# Reshaping a nanobody against a mycobacterial DUF4242 protein

The target was a DUF4242 domain-containing protein from Mycobacterium.

Target sequence: MPNGERARSRYLAEWYTPRLSVQRIGDIAERLRRTLAAMPGEPNAPQLLYAVEVPRDAYAFGVFAADSPEVVLHACQQAGLPADRVTAAVEAL

Starting nanobody, numbered sequentially: QVQLQESGGGLVQAGGSLRLSCAVSGISVSIATVYWYRQAPGKQRELVAIITRYGEIYYADSAKGRFTISRDNTKNTVYLQMDNLKPEDTAVYYCNAAHRLLGYWGQGTQVTVSS

Predicted starting complex, target first:
Amino acid sequence: MPNGERARSRYLAEWYTPRLSVQRIGDIAERLRRTLAAMPGEPNAPQLLYAVEVPRDAYAFGVFAADSPEVVLHACQQAGLPADRVTAAVEAL
Amino acid sequence: QVQLQESGGGLVQAGGSLRLSCAVSGISVSIATVYWYRQAPGKQRELVAIITRYGEIYYADSAKGRFTISRDNTKNTVYLQMDNLKPEDTAVYYCNAAHRLLGYWGQGTQVTVSS
């Protein structure tokens, strides 16, 4: 496909979500999307592409399109959902 | 109860250095992601530096090359070494520690850089 379909770099955010935190992945994703949509006029604002929960390990993960990992860390913190780590990721489909 | 206390701020001449400390109690800094933010009068709070619970370090563009974040797990403290300070670095500096989807803020320490 032409280069115009290539999205920005991908980053994997992870959250340790023990039982005391009783949040569902859908609530996390909605809250993140709402916060990102409220960020004023940023052409490079991170975009949450999808999220998954691994309940057995008490972890949640989100894949973001973004320019850097610190932008994702900051955005998650602003959403009240500070990530434990954000790592560069490569998707395979 | 998690508490954060910043210290090390003060008045310094342009070109000088300061080291800020963020002393943490109630949790180990080794399991937290710690942010330094700053807020100048009339401006929005802005990111300065991050150290993740895994030791990965990130800086805002305004801090790169001049500021160094570090962590001392035995003292349960995160530091921000600020070198070659400029008047535009004048702000209240805050640390924030994040753990288990919760964030905790310190009260801030004033840094004033005179020309």
């Amino acid at each position: 496909m032409p280069n115009g379909e290539r999205a920005r770099s991908r980053y994997l955010a992870e959250w340790y979500t023990p039982r005391l935190s009783v949040q569902r992945i859908g609530d996390i994703a909605e809250r993140l999307r709402r916060t990102l949509a409220a960020m004023p006029g940023e052409p490079n604002a991170p975009q949450l592409l999808y999220a998954v929960e691994v309940p057995r390990d008490a972890y949640a993960f989100g894949v973001f399109a973004a320019d850097s990992p610190e932008v994702v860390l900051h955005a998650c913190q602003q959403a009240g959902l500070p990530a434990d780590r954000v790592t560069a990721a490569v998707e395979a489909l | 109860q998690v508490q954060l206390q910043e210290s090390g701020g003060g008045l310094v001449q342009a070109g000088g250095s300061l080291r800020l400390s963020c002393a943490v109690s109630g949790i180990s800094v080794s399991i937290a992601t710690v942010y330094w933010y700053r807020q100048a009068p009339g401006k929005q709070r802005e990111l300065v530096a991050i150290i993740t619970r895994y030791g990965e370090i990130y800086y805002a563009d305004s801090a790169k090359g001049r500021f160094t974040i570090s962590r001392d797990n035995t003292k349960n403290t995160v530091y921000l070494q600020m070198d070659n300070l400029k008047p535009e670095d004048t702000a209240v500096y805050y640390c924030n520690a994040a753990h288990r989807l919760l964030g905790y803020w310190g009260q801030g320490t004033q840094v004033t850089v005179s020309s």

All structures and outcomes here came from a model's predictions, not from laboratory measurements.

## CDR2 and the base of CDR3

The nanobody replacement Ile50→Arg was predicted to be very harmful. In CDR2, Ile50 had packed against Glu70 and Leu73 on a target helix, and the mutant had no reliable pose. A long, charged side chain probably suited this spot less than a compact hydrophobic one.

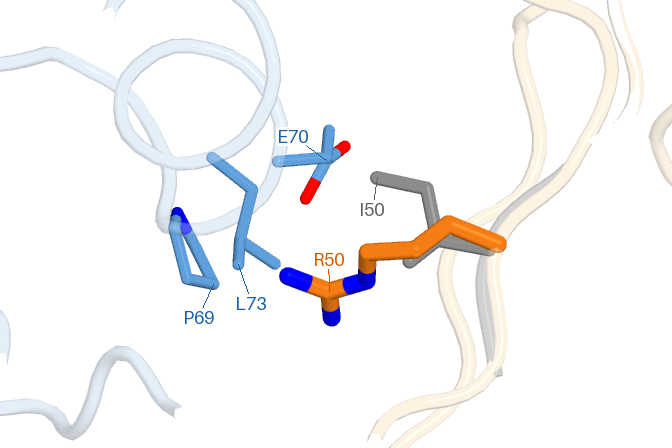
Ile50→Arg, overlaid on the earlier pose near target Glu70 and Leu73, with the old side chain gray, the new one orange and target residues blue. The close-ups each come from a single predicted structure, whose polar contacts are dashed; the text follows the consensus of the predictions, so the two can differ.

With Tyr54→Leu + Asn96→Arg, predicted affinity decreased sharply. Tyr54 in CDR2 had rested on the target's Arg85, and Asn96 in CDR3 had hydrogen-bonded to its Gln77. The model could not place the mutant confidently, and either replacement could have been responsible.

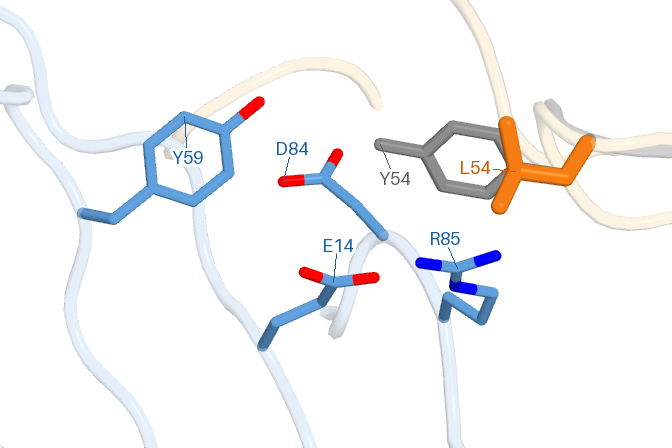
Tyr54→Leu, overlaid on the earlier pose near target Asp84 and Arg85.

## The CDR3 tip

Leu101→Phe was inferior by the score. Leu101 had packed against the target's Trp15, Thr17 and Leu81. Although phenylalanine was also hydrophobic, the mutant's pose was uncertain, leaving the loss unexplained.

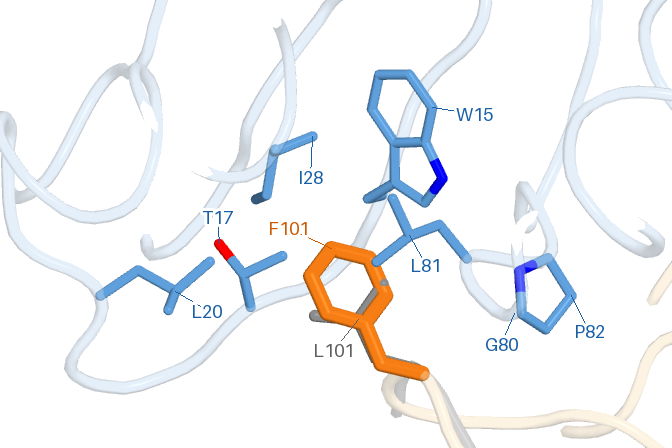
Leu101→Phe near target Trp15, Thr17 and Leu81.

Leu101→Trp was predicted to be helpful and became the working design. Tryptophan kept all three contacts and reached the target's Ile28 and Pro82, suggesting that its broad ring covered this patch more fully. Elsewhere, binder Thr52 gained packing on target Leu73, while binder Thr33 lost its hydrogen bond to the backbone of target Asp84.

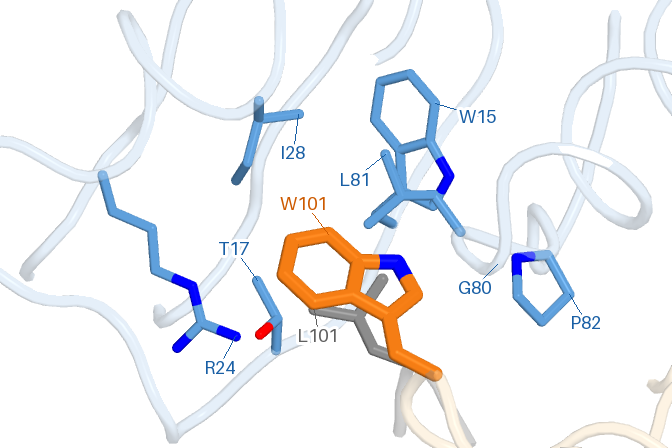
Leu101→Trp among target Trp15, Ile28, Leu81 and Pro82.

## Around the target's Asp84 and Arg19

Thr33→Ala + Arg53→Phe made the nanobody much less likely to bind, by the model. Thr33 in CDR1 had only grazed the target's Ala83 and Asp84, whereas Arg53 in CDR2 had formed a salt bridge with Asp84. No dependable pose emerged. Losing the charge pair was a plausible cause, though neither replacement was tested alone.

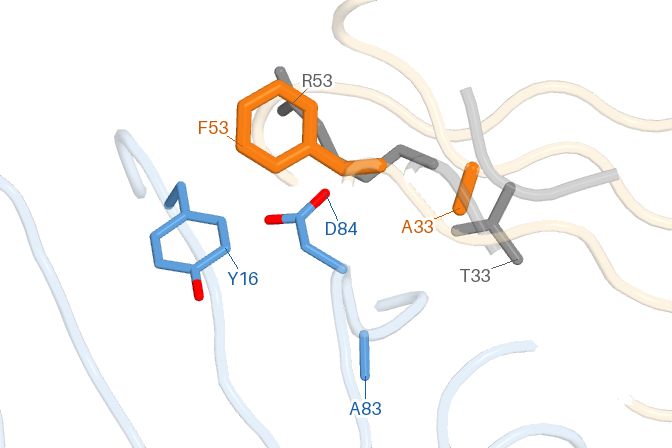
Thr33→Ala + Arg53→Phe beside target Ala83 and Asp84.

Predicted affinity increased with Arg100→Asp + Gly103→Gln, and both CDR3 replacements entered the working design. Arg100 had packed on the target's Pro18; aspartate instead formed a salt bridge with its Arg19 and hydrogen bonds to Thr17 and Arg19. Gly103 had made no lasting contact, but glutamine hydrogen-bonded to target Gln77 and packed on it and Pro82, while binder Asn96 lost its bond to Gln77. Better charge matching, the added polar contacts, or both could have helped.

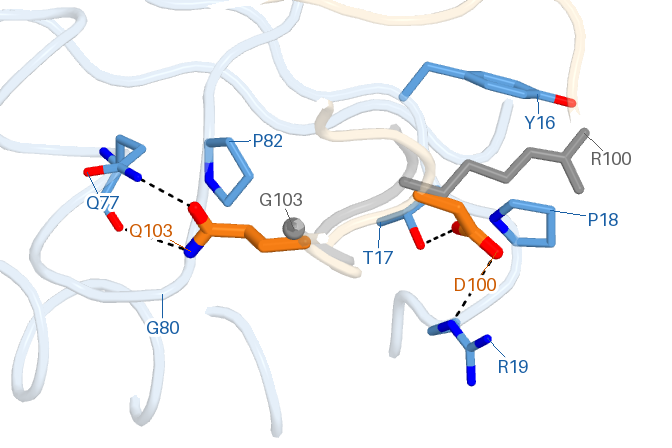
Arg100→Asp + Gly103→Gln near target Thr17, Arg19, Gln77 and Pro82.

## CDR1 and the neighboring loops

Tyr35→Thr was predicted to be severely damaging. In CDR1, threonine exchanged the ring's packing on target Gln77 for a hydrogen bond. The framework's Tyr37 lost its bond to target His74 and its packing on Gln77, and binder Ile50 left target Glu70. One new bond apparently could not offset these losses.

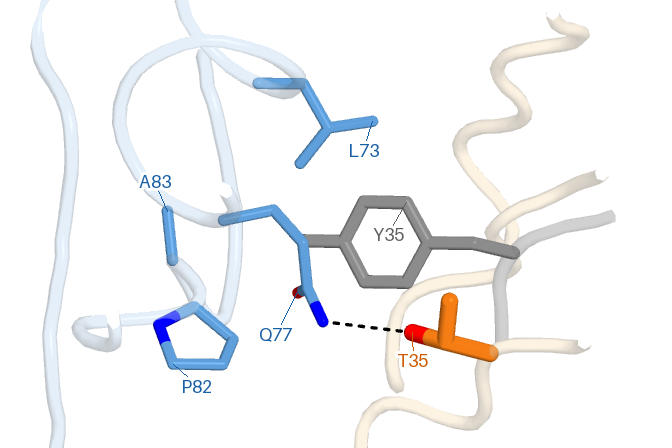
Tyr35→Thr beside target Leu73 and Gln77.

The mutant Thr33→Leu + Trp101→Met was inferior by the score. Leu33 packed on target Leu73, where threonine had merely brushed Ala83 and Asp84, and binder Tyr35 gained a bond to the Leu73 backbone. Methionine retained four of tryptophan's target partners but lost Leu20 and Pro82. Reduced coverage may have mattered, although the two effects could not be separated.

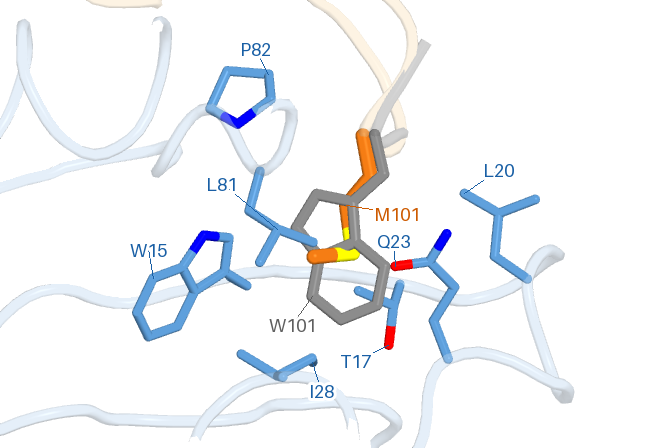
Trp101→Met near target Trp15, Leu20, Ile28 and Pro82.

Tyr35→Leu + Ile50→Leu caused a large decrease in predicted affinity. The original residues had packed on the target's Gln77 and on its Glu70 and Leu73, respectively; the mutant found no convincing pose. Hydrophobic character alone seemed insufficient at one or both positions.

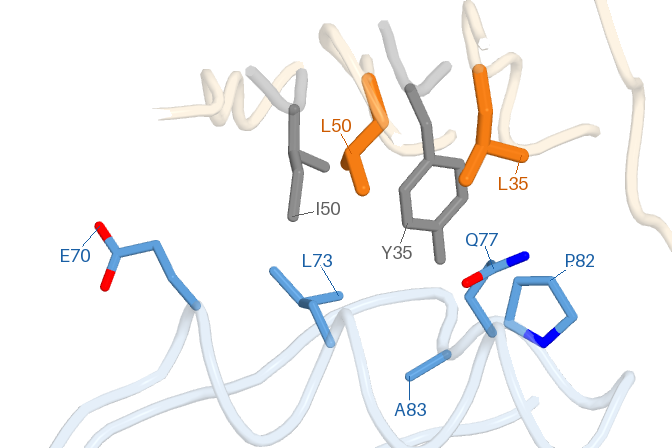
Tyr35→Leu + Ile50→Leu facing target Glu70, Leu73 and Gln77.

Tyr54→Phe was predicted to be harmless but offered no gain, so tyrosine stayed. Phenylalanine preserved the packing on the target's Asp84 and Arg85 and added its Tyr16. The hydroxyl therefore appeared dispensable.

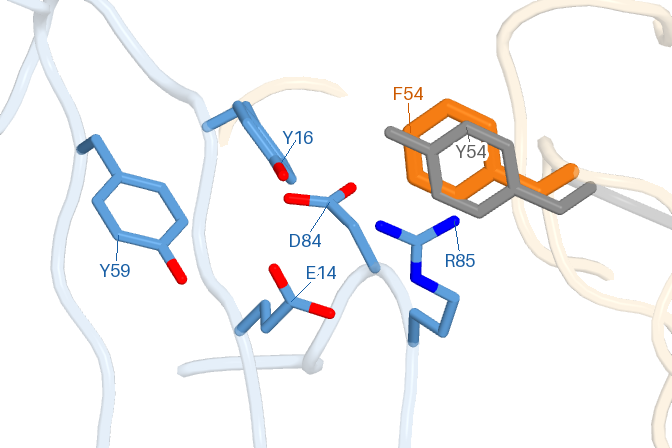
Tyr54→Phe near target Tyr16, Asp84 and Arg85.

## Facing the target's Leu73 and Gln77

The Tyr35→Ser mutant was less likely to bind, by the model. Like threonine, serine traded packing on target Gln77 for a hydrogen bond. Binder Thr52 and Tyr54 gained bonds to the target's Asp84 backbone and Tyr59, respectively. However, binder Tyr37 lost target His74 and binder Ile50 lost target Glu70, again suggesting a loosened hold on the helix.

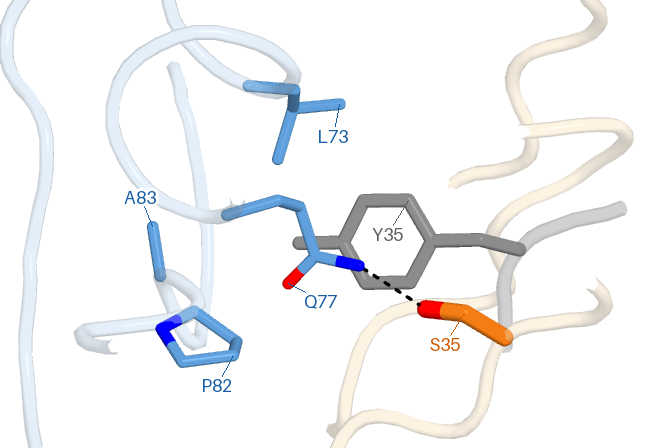
Tyr35→Ser beside target Leu73 and Gln77.

Tyr35→Gln was far inferior by the score. The ring that had packed on target Gln77 was gone, and no trustworthy pose remained. Together with serine and threonine, this suggested that nonaromatic polar side chains fitted position 35 poorly.

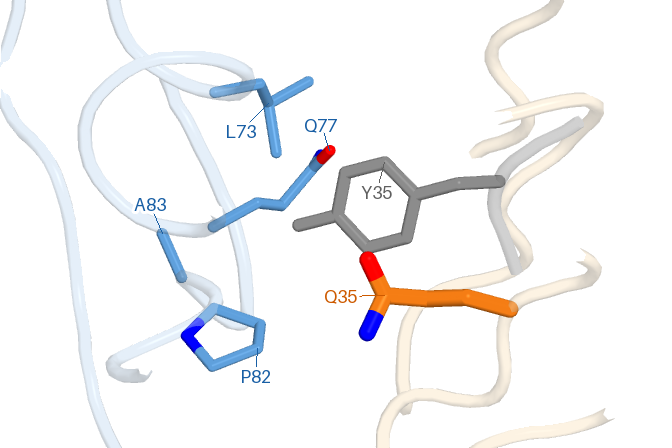
Tyr35→Gln near target Gln77 and Pro82.

Ile50→Met was predicted to be strongly harmful. Methionine still packed on target Leu73 but no longer on Glu70, while binder Tyr54 gained a hydrogen bond to target Glu14. Isoleucine's branched shape may have fitted better, though the contact changes hardly explained so large a drop.

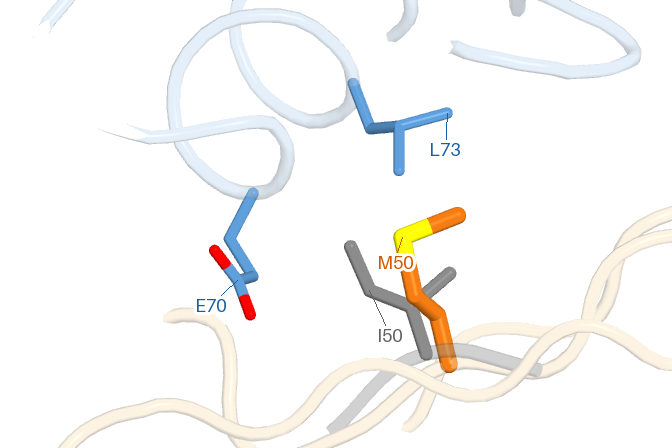
Ile50→Met beside target Glu70 and Leu73.

Tyr35→Pro was predicted to be advantageous and joined the working design. Proline kept the packing on target Gln77, and the pose shifted. Binder Thr33 gained a backbone hydrogen bond to Gln77 and packing on target Pro82, while binder Thr52 bonded to the target's Asp84 backbone. Binder Tyr37 let go of Gln77, and Ile50 of Glu70. The small, rigid, nonpolar ring perhaps let the nanobody settle into a better orientation.

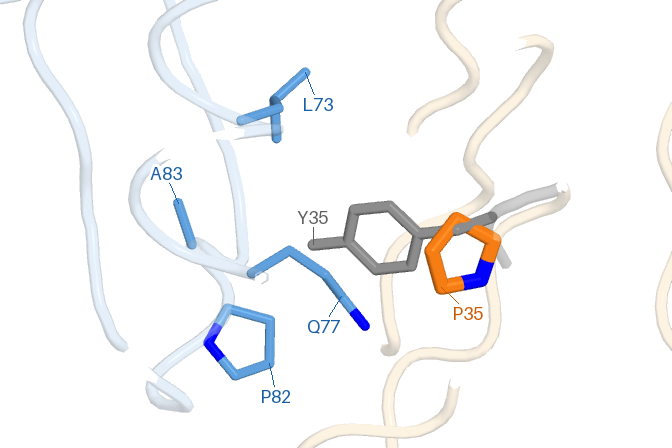
Tyr35→Pro near target Gln77 and Pro82.

With Ile50→Tyr + Tyr58→Gln, predicted affinity decreased. Tyr50 kept the packing on target Leu73 and added packing and a hydrogen bond at Gln77. Also in CDR2, Gln58 retained Leu73 and bonded to target Glu70, but gave up tyrosine's packing on Pro69 and its bond to the Val86 backbone. Those losses, or the bulk at position 50, may have outweighed the new bonds.

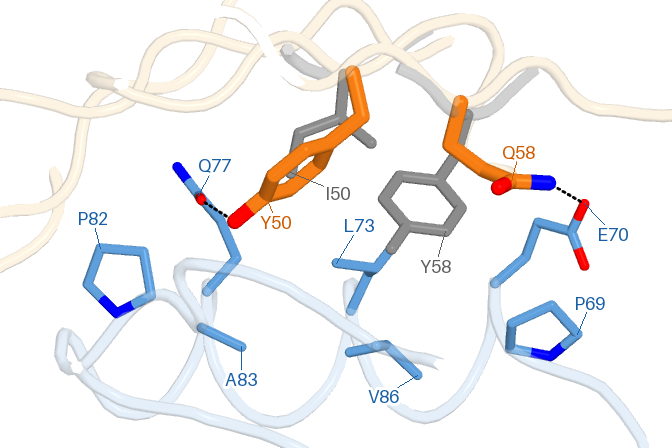
Ile50→Tyr + Tyr58→Gln near target Pro69, Glu70, Leu73, Gln77 and Val86.

## CDR3 beside the target's Arg31

Trp101→Leu was predicted to be tolerated, with no clear change, and tryptophan was retained. In the shifted pose, Trp101 had packed on the target's Arg31, Leu32 and Leu81 and shared a backbone hydrogen bond with its Gly80. Leucine kept all but Leu32, adding target Val22 and a backbone bond to Arg31. Binder Leu47, Tyr58 and His99 also gained contacts. Tryptophan's earlier advantage thus seemed to depend on the pose.

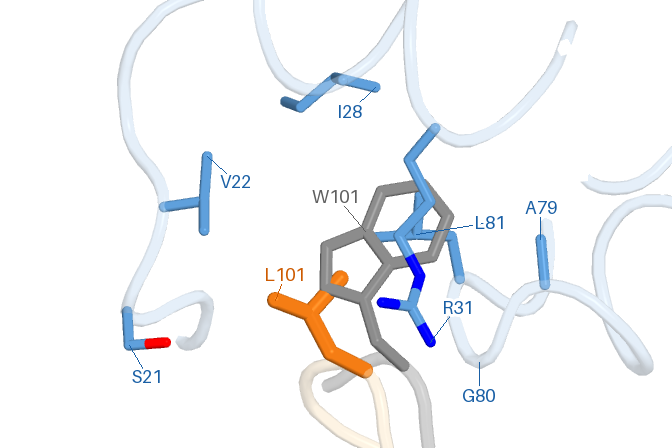
Trp101→Leu near target Val22, Arg31, Gly80 and Leu81.

## What the predictions favored

The best design carried Tyr35→Pro + Arg100→Asp + Leu101→Trp + Gly103→Gln. It was far superior to the start by the score, and its interface was modelled with moderate confidence.

Final sequence: QVQLQESGGGLVQAGGSLRLSCAVSGISVSIATVPWYRQAPGKQRELVAIITRYGEIYYADSAKGRFTISRDNTKNTVYLQMDNLKPEDTAVYYCNAAHDWLQYWGQGTQVTVSS

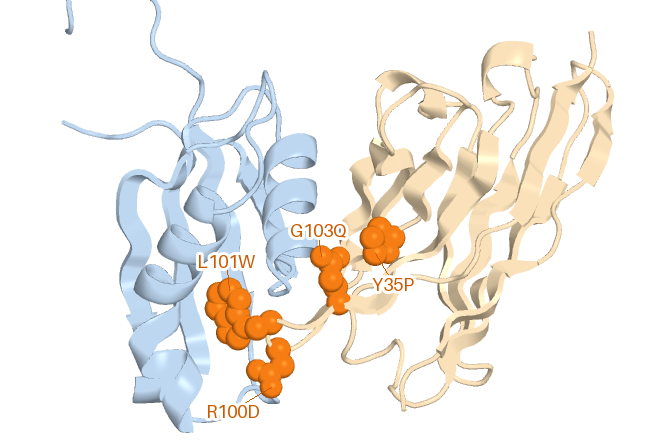
The final complex, with the target pale blue, the nanobody pale orange and the changed side chains as orange spheres.

Along the target helix bearing Leu73 and Gln77, the predictions favored branched, hydrophobic Ile50 and compact Pro35, supported by hydrogen bonds from binder Tyr37, Asn96 and Gln103. Around target Asp84 to Val86, they favored keeping the binder's positive Arg53, an aromatic ring at 54, and Tyr58, though the evidence for Arg53 and Tyr58 came from paired replacements.

Near target Leu81, position 101 suited tryptophan or, after the pose shifted, leucine. Asp100 and Gln103 were supported only as a pair, and the salt bridge from Asp100 to target Arg19 was absent from the final model. The predictions argued against serine, threonine or glutamine at binder position 35, arginine or methionine at 50, and phenylalanine at 101 in the starting design. New hydrogen bonds often failed to compensate when existing packing was lost.